# A nanobody interface with a Lactococcus phage tail terminator family protein

The target is a phage tail terminator family protein from Lactococcus: MTALIENICTTFKQIFPNTPAVTELSNDGSFATPLLFVTQQPSQFPRKLGNELMRTSNFDVAYFVDVDSNNLATLSAAGEKIMAEFNMIVDENLKPYAQVINPDWSITDKVGHCTFSVIQRMQDGTSEERFSEGNLDINGGIKK

The starting nanobody, numbered sequentially rather than by an antibody scheme: EVQLVESGGGLVQAGGSLRLSCVASGINVETAYLAWYRQPPGNERDWVATIYYDITNYADSVKGRFTVSRDNAKNTLYLQMNSLEPEDTATYYCWDRASNIWGQGTLVTVSS

Predicted structure:
């Protein structure tokens, strides 16, 4: 589990201290609620910005609540709190780690979803073929 | 309103294959936490497989023989069952965890 994912979990624990934030669920769906489940979504290709290579990482944090009731009010209140408080990811010492980009809240199938991105600088010389999966347009598609 | 409709059950010979479908409405299979369960005759409902995004899990008894998947465009969950044995005979259900809704079930009978 990467430091970014660990810090996302830490950050959500600050917002919801009584709700576990986890990266794994029980296999059979028997996990207790409420629960926050952090998953990483497909990343975009790194893009050059001057001398720096920038990677966008995309995440979904699912908020599972008790199944016995119409929890729209609970999920809506959670969404308001997330949108007000979730702007900076913190590390284990609660120091700023990464900025939250384009956070969004939606409710689908009685589950709340916070989607957002993190943009991280990749270091020079950490080379694989950073553009080897090939749909990154140079100049023509990105810059016009 | 969540609705789940299973199909594809039937009679099949041991060693054969069968694919079950679960057509969903009121949820999005792309983002839902979904599972297959089965109920053998006269027995309790047993967990078979789970899918959530790219995460899949299987009961030990079906691991390597069954594959859960989905088609997001058709909003449909699948269970591919290979190398079927008589012990796989059961009514198979799909389940949406968030709503706690079950389908009506589809019967699979595996004959020797």
């Amino acid at each position: 589990m990467t430091a970014l994912i660990e810090n996302i979990c830490t950050t959500f624990k600050q917002i919801f201290p009584n709700t576990p934030a986890v990266t794994e669920l029980s296999n059979d769906g028997s996990f207790a609620t409420p629960l926050l489940f952090v998953t990483q979504q497909p990343s975009q290709f790194p893009r050059k910005l001057g001398n720096e290579l920038m990677r966008t990482s995309n995440f979904d944090v699912a908020y599972f609540v008790d199944v016995d009731s119409n929890n729209l009010a609970t999920l809506s209140a959670a969404g308001e709190k997330i949108m007000a408080e979730f702007n900076m990811i913190v590390d284990e010492n609660l120091k700023p780690y990464a900025q939250v980009i384009n956070p969004d809240w939606s409710i689908t199938d009685k589950v709340g979803h916070c989607t957002f991105s993190v943009i991280q600088r990749m270091q020079d010389g950490t080379s694989e073929e950073r553009f080897s999966e090939g749909n990154l347009d140079i100049n023509g598609g990105i810059k016009k | 309103e969540v609705q789940l409709v299973e199909s594809g059950g039937g009679l099949v010979q041991a060693g054969g294959s069968l694919r079950l479908s679960c057509v969903a409405s009121g949820i999005n299979v792309e983002t839902a936490y979904l599972a297959w369960y089965r109920q053998p005759p006269g027995n309790e409902r047993d967990w078979v497989a789970t899918i959530y995004y790219d995460i899949t899990n299987y009961a030990d008894s079906v691991k390597g023989r069954f594959t859960v998947s989905r088609d997001n465009a058709k909003n449909t969950l699948y269970l591919q069952m290979n190398s079927l044995e008589p012990e796989d005979t059961a009514t198979y259900y799909c389940w949406d965890r968030a709503s706690n809704i079950w389908g009506q079930g589809t019967l699979v009978t595996v004959s020797s």

All structures and binding outcomes described here are computed predictions, not measurements.

## CDR3 and CDR2 side chains

The first step is S99T, and its predicted effect on binding is neutral. Ser99, in the binder's CDR3, only grazes target Lys110. Threonine also brushes target Val67 and Asp109, but its extra methyl group packs firmly against nothing. The starting design remains the baseline, the best design so far.

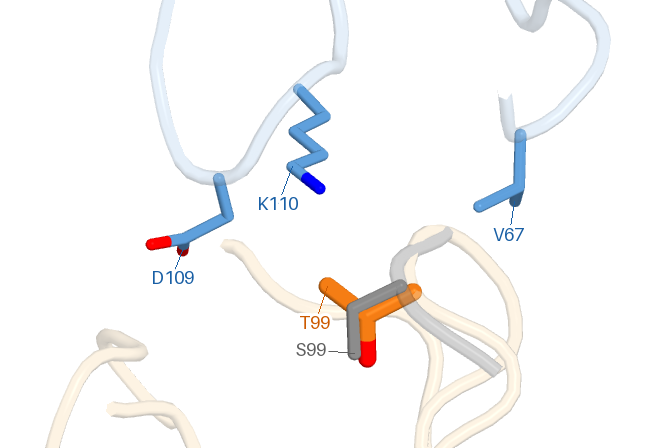
S99T beside target Val67, Asp109 and Lys110, with the old side chain gray, the new one orange and target residues blue. Throughout, dashed lines are the polar contacts of just the one model drawn; the description keeps to bonds found in a majority of the models.

Carrying I55R, the modelled complex appears far more stable, and this variant becomes the baseline. Ile55 in CDR2 rests against target Phe37, whereas arginine only skims target Phe37 and Thr39. Elsewhere, binder Tyr33 gains a hydrogen bond to the backbone of target Asn27. These small changes do not readily explain so large a gain.

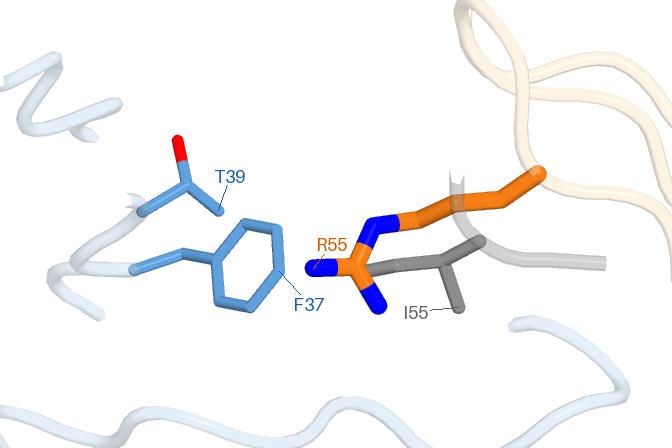
I55R beside target Phe37 and Thr39.

If the binder undergoes T50L, the complex is predicted to form less readily. Thr50 in CDR2 hydrogen bonds to the backbone of target Asn27. Leucine leans on the same residue but has no hydroxyl, and the packing probably fails to repay the lost bond. Threonine stays.

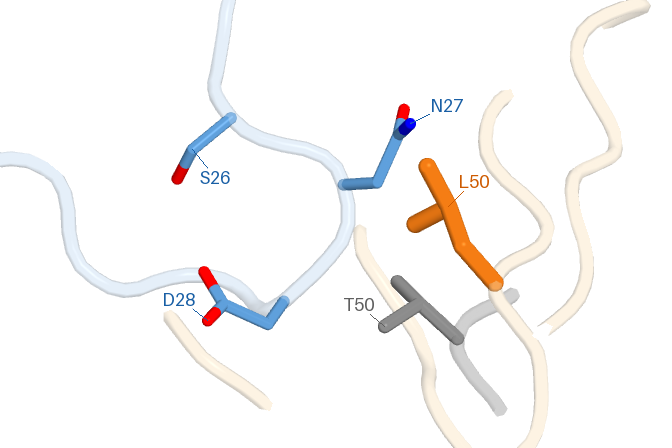
T50L with target Ser26, Asn27 and Asp28.

## The target's loops and the strand at Phe37

The next step examines Y33T, which greatly diminishes predicted binding and is dropped. Tyr33 in CDR1 lies against target Leu25, Gly29 and Phe31 and hydrogen bonds to the target backbone at Ser26, Asn27 and Gly29. The variant cannot be placed reliably on the target. Threonine is presumably too short to replace either the ring or its distant hydroxyl.

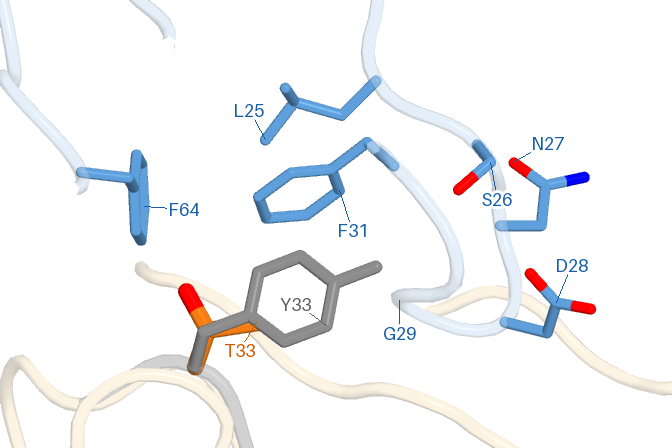
Y33T laid onto the earlier design's pose, with target Leu25 through Gly29, Phe31 and Phe64.

For the A98G variant, we would expect weaker binding than the baseline's, so alanine is kept. Ala98 in CDR3 lightly touches target Val67, Asp109, Lys110 and Val111, and glycine no longer reaches Val111. Binder Tyr33 and Trp47 lose their hydrogen bonds to the backbone of target Asn27, although binder Arg55 now packs against target Phe37 and binder Asn100 against target Val67. The cost may lie in the missing methyl group or a more flexible loop.

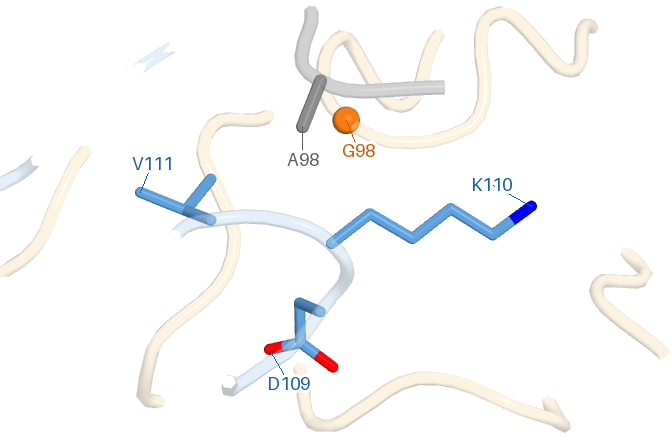
A98G near target Asp109, Lys110 and Val111.

For Y33I/S99N, the computed binding outlook is strongly negative, and neither replacement is retained. Binder Ile33 meets target Phe31 and Phe64 but gives up Leu25, Gly29 and the tyrosine's hydrogen bonds. Binder Asn99 keeps the serine's packing against target Lys110 and adds a hydrogen bond to it. Binder Trp47 loses its bond to target Asn27, and binder Tyr52 its packing against target Phe64. Removal of the ring is the likelier cause, though the replacements are not separated here.

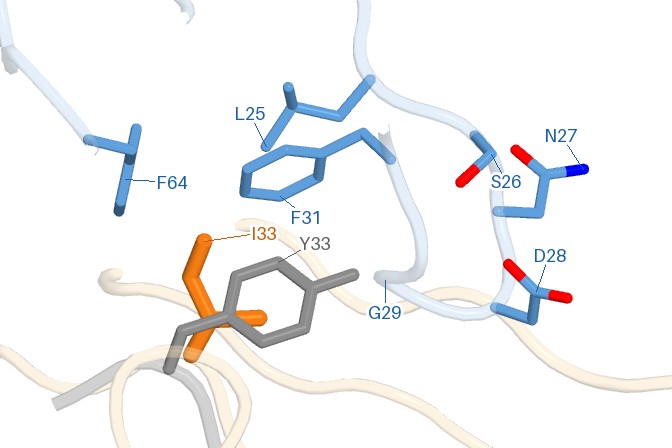
Y33I with target Leu25 through Gly29, Phe31 and Phe64.

With R55L, the modelled complex appears far less stable than the baseline, and arginine stays. Binder Arg55 has only glancing contact with target Phe37 and Thr39, yet the leucine variant finds no dependable binding orientation. Such light contacts leave the size of the loss unexplained.

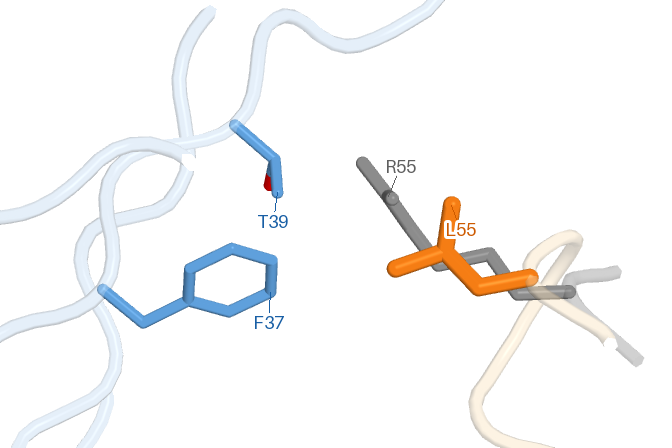
R55L beside target Phe37 and Thr39.

After Y33F, the complex is expected to form less readily, so tyrosine is retained. Phenylalanine preserves the packing against target Leu25, Gly29 and Phe31 but loses the hydrogen bonds to the backbone of Ser26, Asn27 and Gly29. Only the hydroxyl differs, which suggests that it helps in this pose. The loss is milder than with threonine, so the ring probably contributes too.

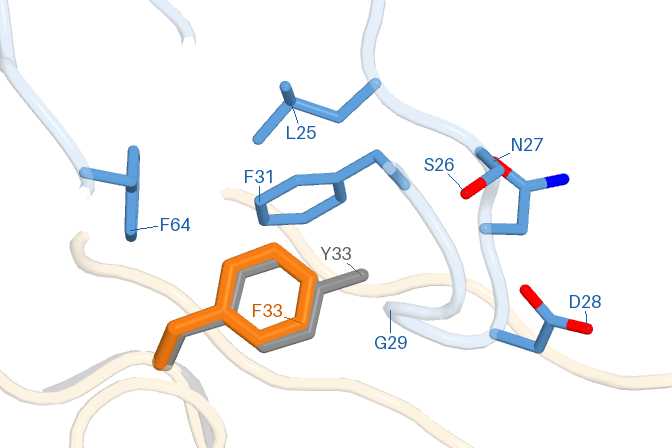
Y33F among target Leu25 through Gly29, Phe31 and Phe64.

Here R55G is examined. Predicted binding is sharply diminished, and the baseline stands. Glycine removes the binder side chain that skims target Phe37 and Thr39, and no trustworthy complex emerges. As with leucine, the position is more sensitive than its contacts suggest.

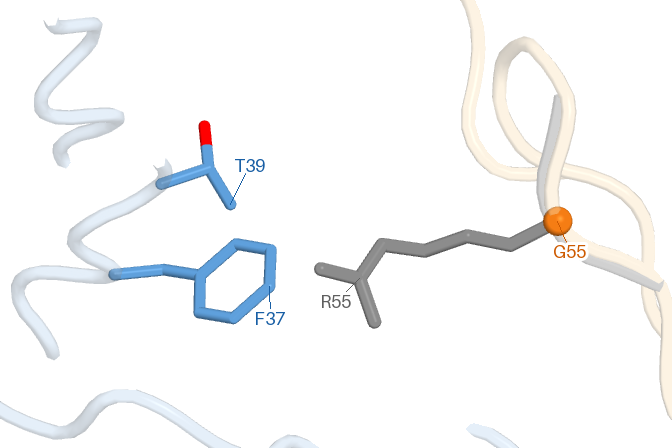
R55G laid onto the earlier design's pose, beside target Phe37 and Thr39.

For Y52M, we would expect binding about on par with the baseline's, and the replacement is not adopted. Methionine covers target Phe37 and Phe64 as the CDR2 tyrosine does, suggesting that this aromatic patch mainly needs a sizeable hydrophobic partner. Binder Tyr53 gains packing against target Thr39, and binder Arg55 a hydrogen bond to the backbone of target Thr23, without clear net benefit.

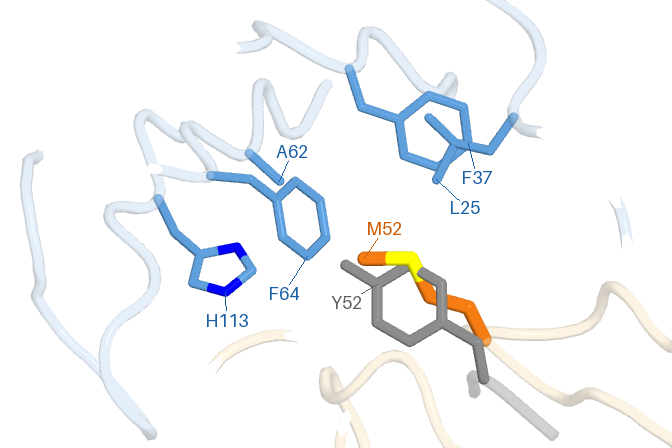
Y52M with target Leu25, Phe37, Ala62, Phe64 and His113.

## Around target Phe31 and Asn27

The predicted outlook for Y33L/A98D is strongly negative, and both replacements are discarded. The variant has no reliable pose from which to read contacts. Leucine lacks the ring and hydroxyl that binder Tyr33 presents to the target loop, while aspartate could bring a negative charge close to target Asp109, which binder Ala98 grazes. Either or both may be responsible.

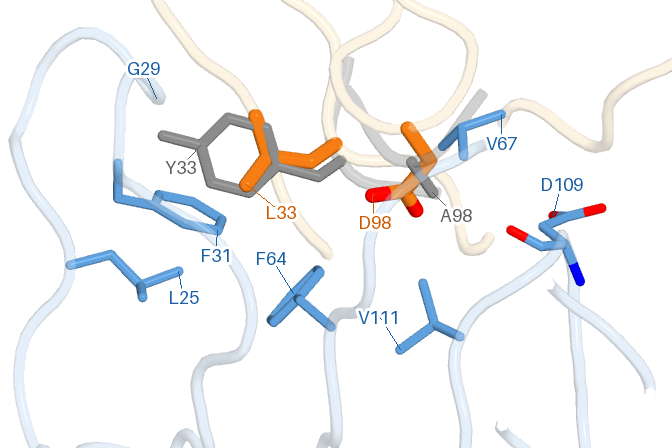
Y33L/A98D with target Leu25, Gly29, Phe31, Phe64, Val67, Asp109 and Val111.

Carrying R97S, the computed complex appears much less stable, so the baseline is unchanged. Arg97 in CDR3 lies along target Gly29 and Phe31 and hydrogen bonds to the backbone of both. The serine variant's placement is uncertain, but so short a side chain probably cannot span that distance.

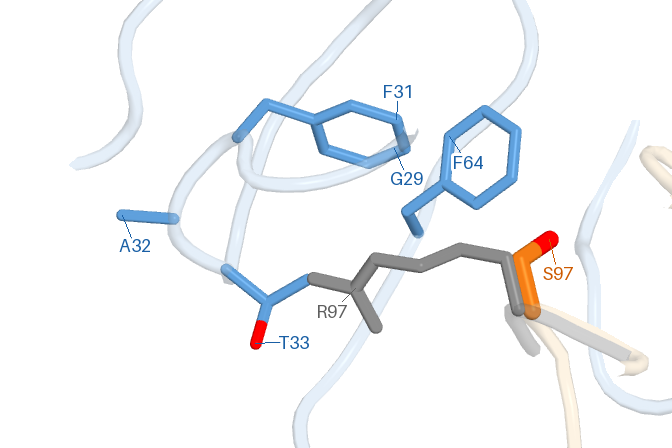
R97S laid onto the earlier design's pose, with target Gly29, Phe31, Ala32, Thr33 and Phe64.

If the binder takes N57L, the complex is predicted to form far less readily, and asparagine stays. Asn57 in CDR2 sits against target Asn27, while the leucine variant yields no convincing arrangement. A purely hydrophobic side chain may be a poor neighbor for this polar part of the loop.

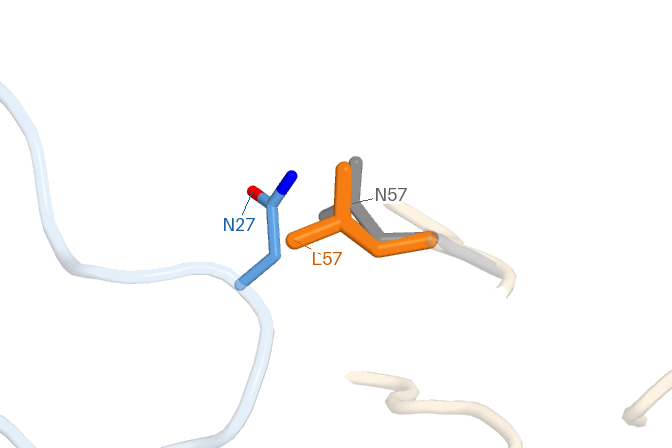
N57L laid onto the earlier design's pose, next to target Asn27.

The following step examines N57K/S99G. Predicted binding is essentially unaffected, and the pair is not carried forward. Binder Lys57 maintains the packing against target Asn27, while Gly99 trades the serine's packing against target Lys110 for light contact with it and Val67. Binder Ala98 settles against target Asp109, but binder Asp96 brings a like charge near that residue. Position 57 seems to tolerate another polar side chain, although opposing effects may cancel.

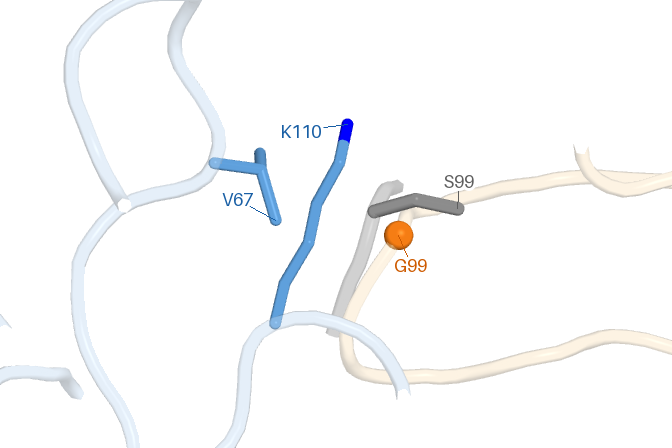
S99G near target Val67 and Lys110.

For R97K, we would expect stronger binding, and this variant becomes the baseline. Lysine reproduces the arginine's packing and backbone hydrogen bonds at target Gly29 and Phe31, consistent with a need for a long, positively charged donor. The contacts do not explain its advantage. Binder Tyr33 and Trp47 actually lose their bonds to the backbone of target Asn27, so those bonds appear dispensable.

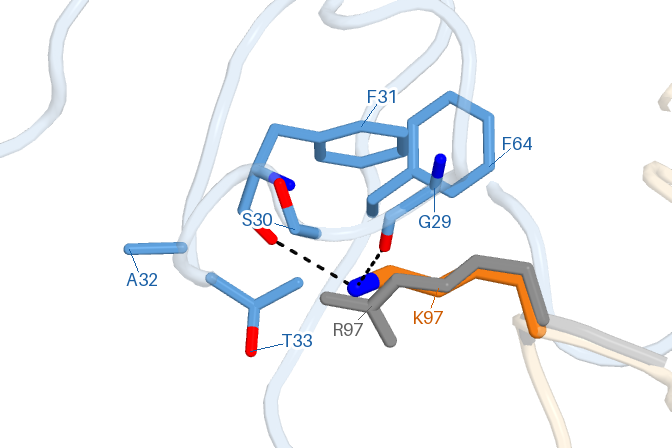
R97K with target Gly29 through Thr33 and Phe64.

## CDR1 at target Asp109 and CDR2 across the strands

For N28T/Y52F, the predicted outlook is positive, and both replacements enter the baseline. Thr28 in CDR1 keeps the asparagine's backbone hydrogen bond to target Asp109, and binder Phe52 still covers target Phe37 and Phe64, but the pose shifts. New packing joins binder Trp47 to target Gly29, binder Thr50 to target Leu25, and binder Tyr53 to target Thr39.

In exchange, binder Thr31 loses a hydrogen bond to target Asp109, and binder Tyr33 loses those to the backbone of target Ser26 and Gly29. Broader packing may outweigh the lost bonds, but neither replacement can be credited alone.

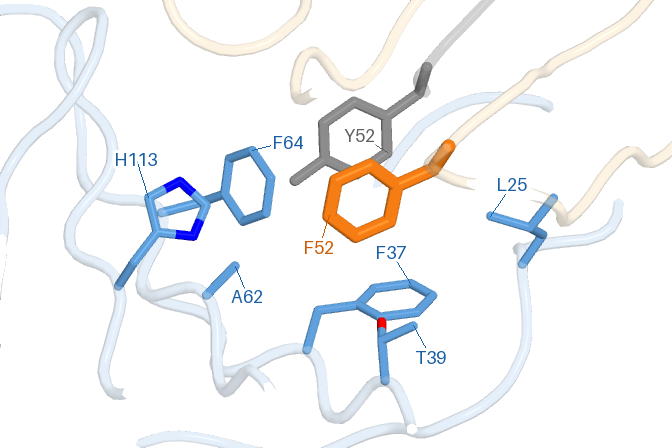
Y52F with target Leu25, Phe37, Thr39, Ala62, Phe64 and His113.

With R55L made again on this baseline, the modelled complex appears more stable, and leucine is carried forward. Binder Arg55 by now rests on target Leu25 and hydrogen bonds to the backbone of target Thr23. Leucine gives up that bond but packs against both Leu25 and Phe37 of the target, while binder Phe52 gains contact with target Thr39. The shifted pose probably offers a hydrophobic seat that was unavailable when the same replacement fared so poorly.

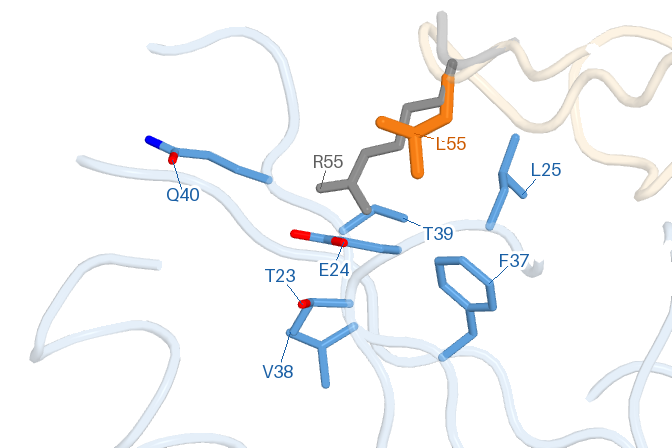
R55L with target Thr23 through Leu25 and Phe37 through Gln40.

If the binder undergoes N57V, the complex is predicted to form far less readily, and asparagine is kept. In this pose binder Asn57 packs against target Leu25 and hydrogen bonds to target Asn27 and the backbone of Ser26. Valine touches Leu25 and Asn27 but makes neither bond. Together with the result for leucine at this position, this suggests a need for polarity.

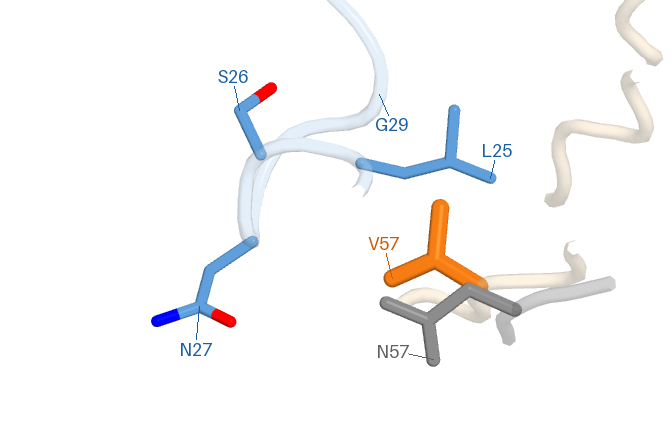
N57V with target Leu25, Ser26, Asn27 and Gly29.

## The interface as a whole

The best design carries N28T/Y52F/I55L/R97K relative to the start. It is predicted to bind far better, and its interface is modelled with confidence.

Its sequence is: EVQLVESGGGLVQAGGSLRLSCVASGITVETAYLAWYRQPPGNERDWVATIFYDLTNYADSVKGRFTVSRDNAKNTLYLQMNSLEPEDTATYYCWDKASNIWGQGTLVTVSS

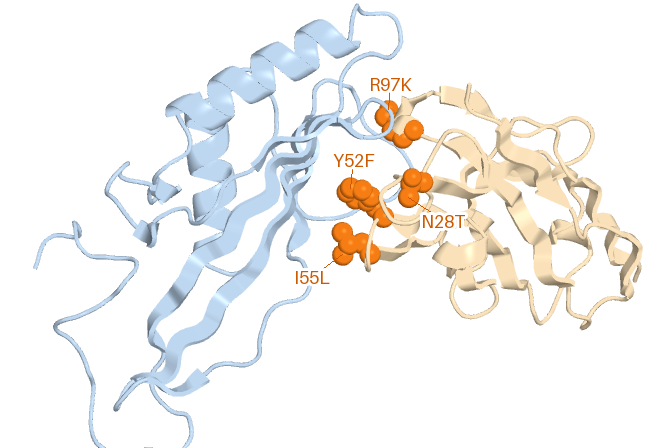
The whole final complex, with the target pale blue, the binder pale orange and side chains that differ from the start as orange spheres.

The predictions favor a binder that covers the target's hydrophobic Leu25, Phe31, Phe37 and Phe64. Binder Tyr33 lies against all of them. Phe52 adds cover over target Phe37 and Phe64, a role that methionine also fills in the earlier pose. Binder Leu55 bridges target Leu25 and Phe37, but is favored only once R97K and N28T/Y52F are present. Without them, arginine is preferred.

Along the target loop from Ser26 to Phe31, the predictions favor hydrogen bonding side chains with suitable reach: asparagine at binder position 57, and lysine at 97, which in the final complex bonds to target Ser30 and the backbone of Phe31. Binder Trp47 and Trp95 pack along this loop. Elsewhere, binder Tyr53 hydrogen bonds to target Asp60, while binder Ile27 and Thr28 meet target Asp109 through packing and a backbone hydrogen bond. Binder position 99 appears to matter little.

The replacements disfavored by the predictions are nonaromatic residues at binder position 33, aliphatic ones at 57, serine at 97 and glycine at 55. Leucine at 50, glycine at 98 and phenylalanine at 33 carry smaller but clear costs. Most of these preferences come from the earlier pose, and position 55 shows that a preference can reverse when the surrounding interface changes.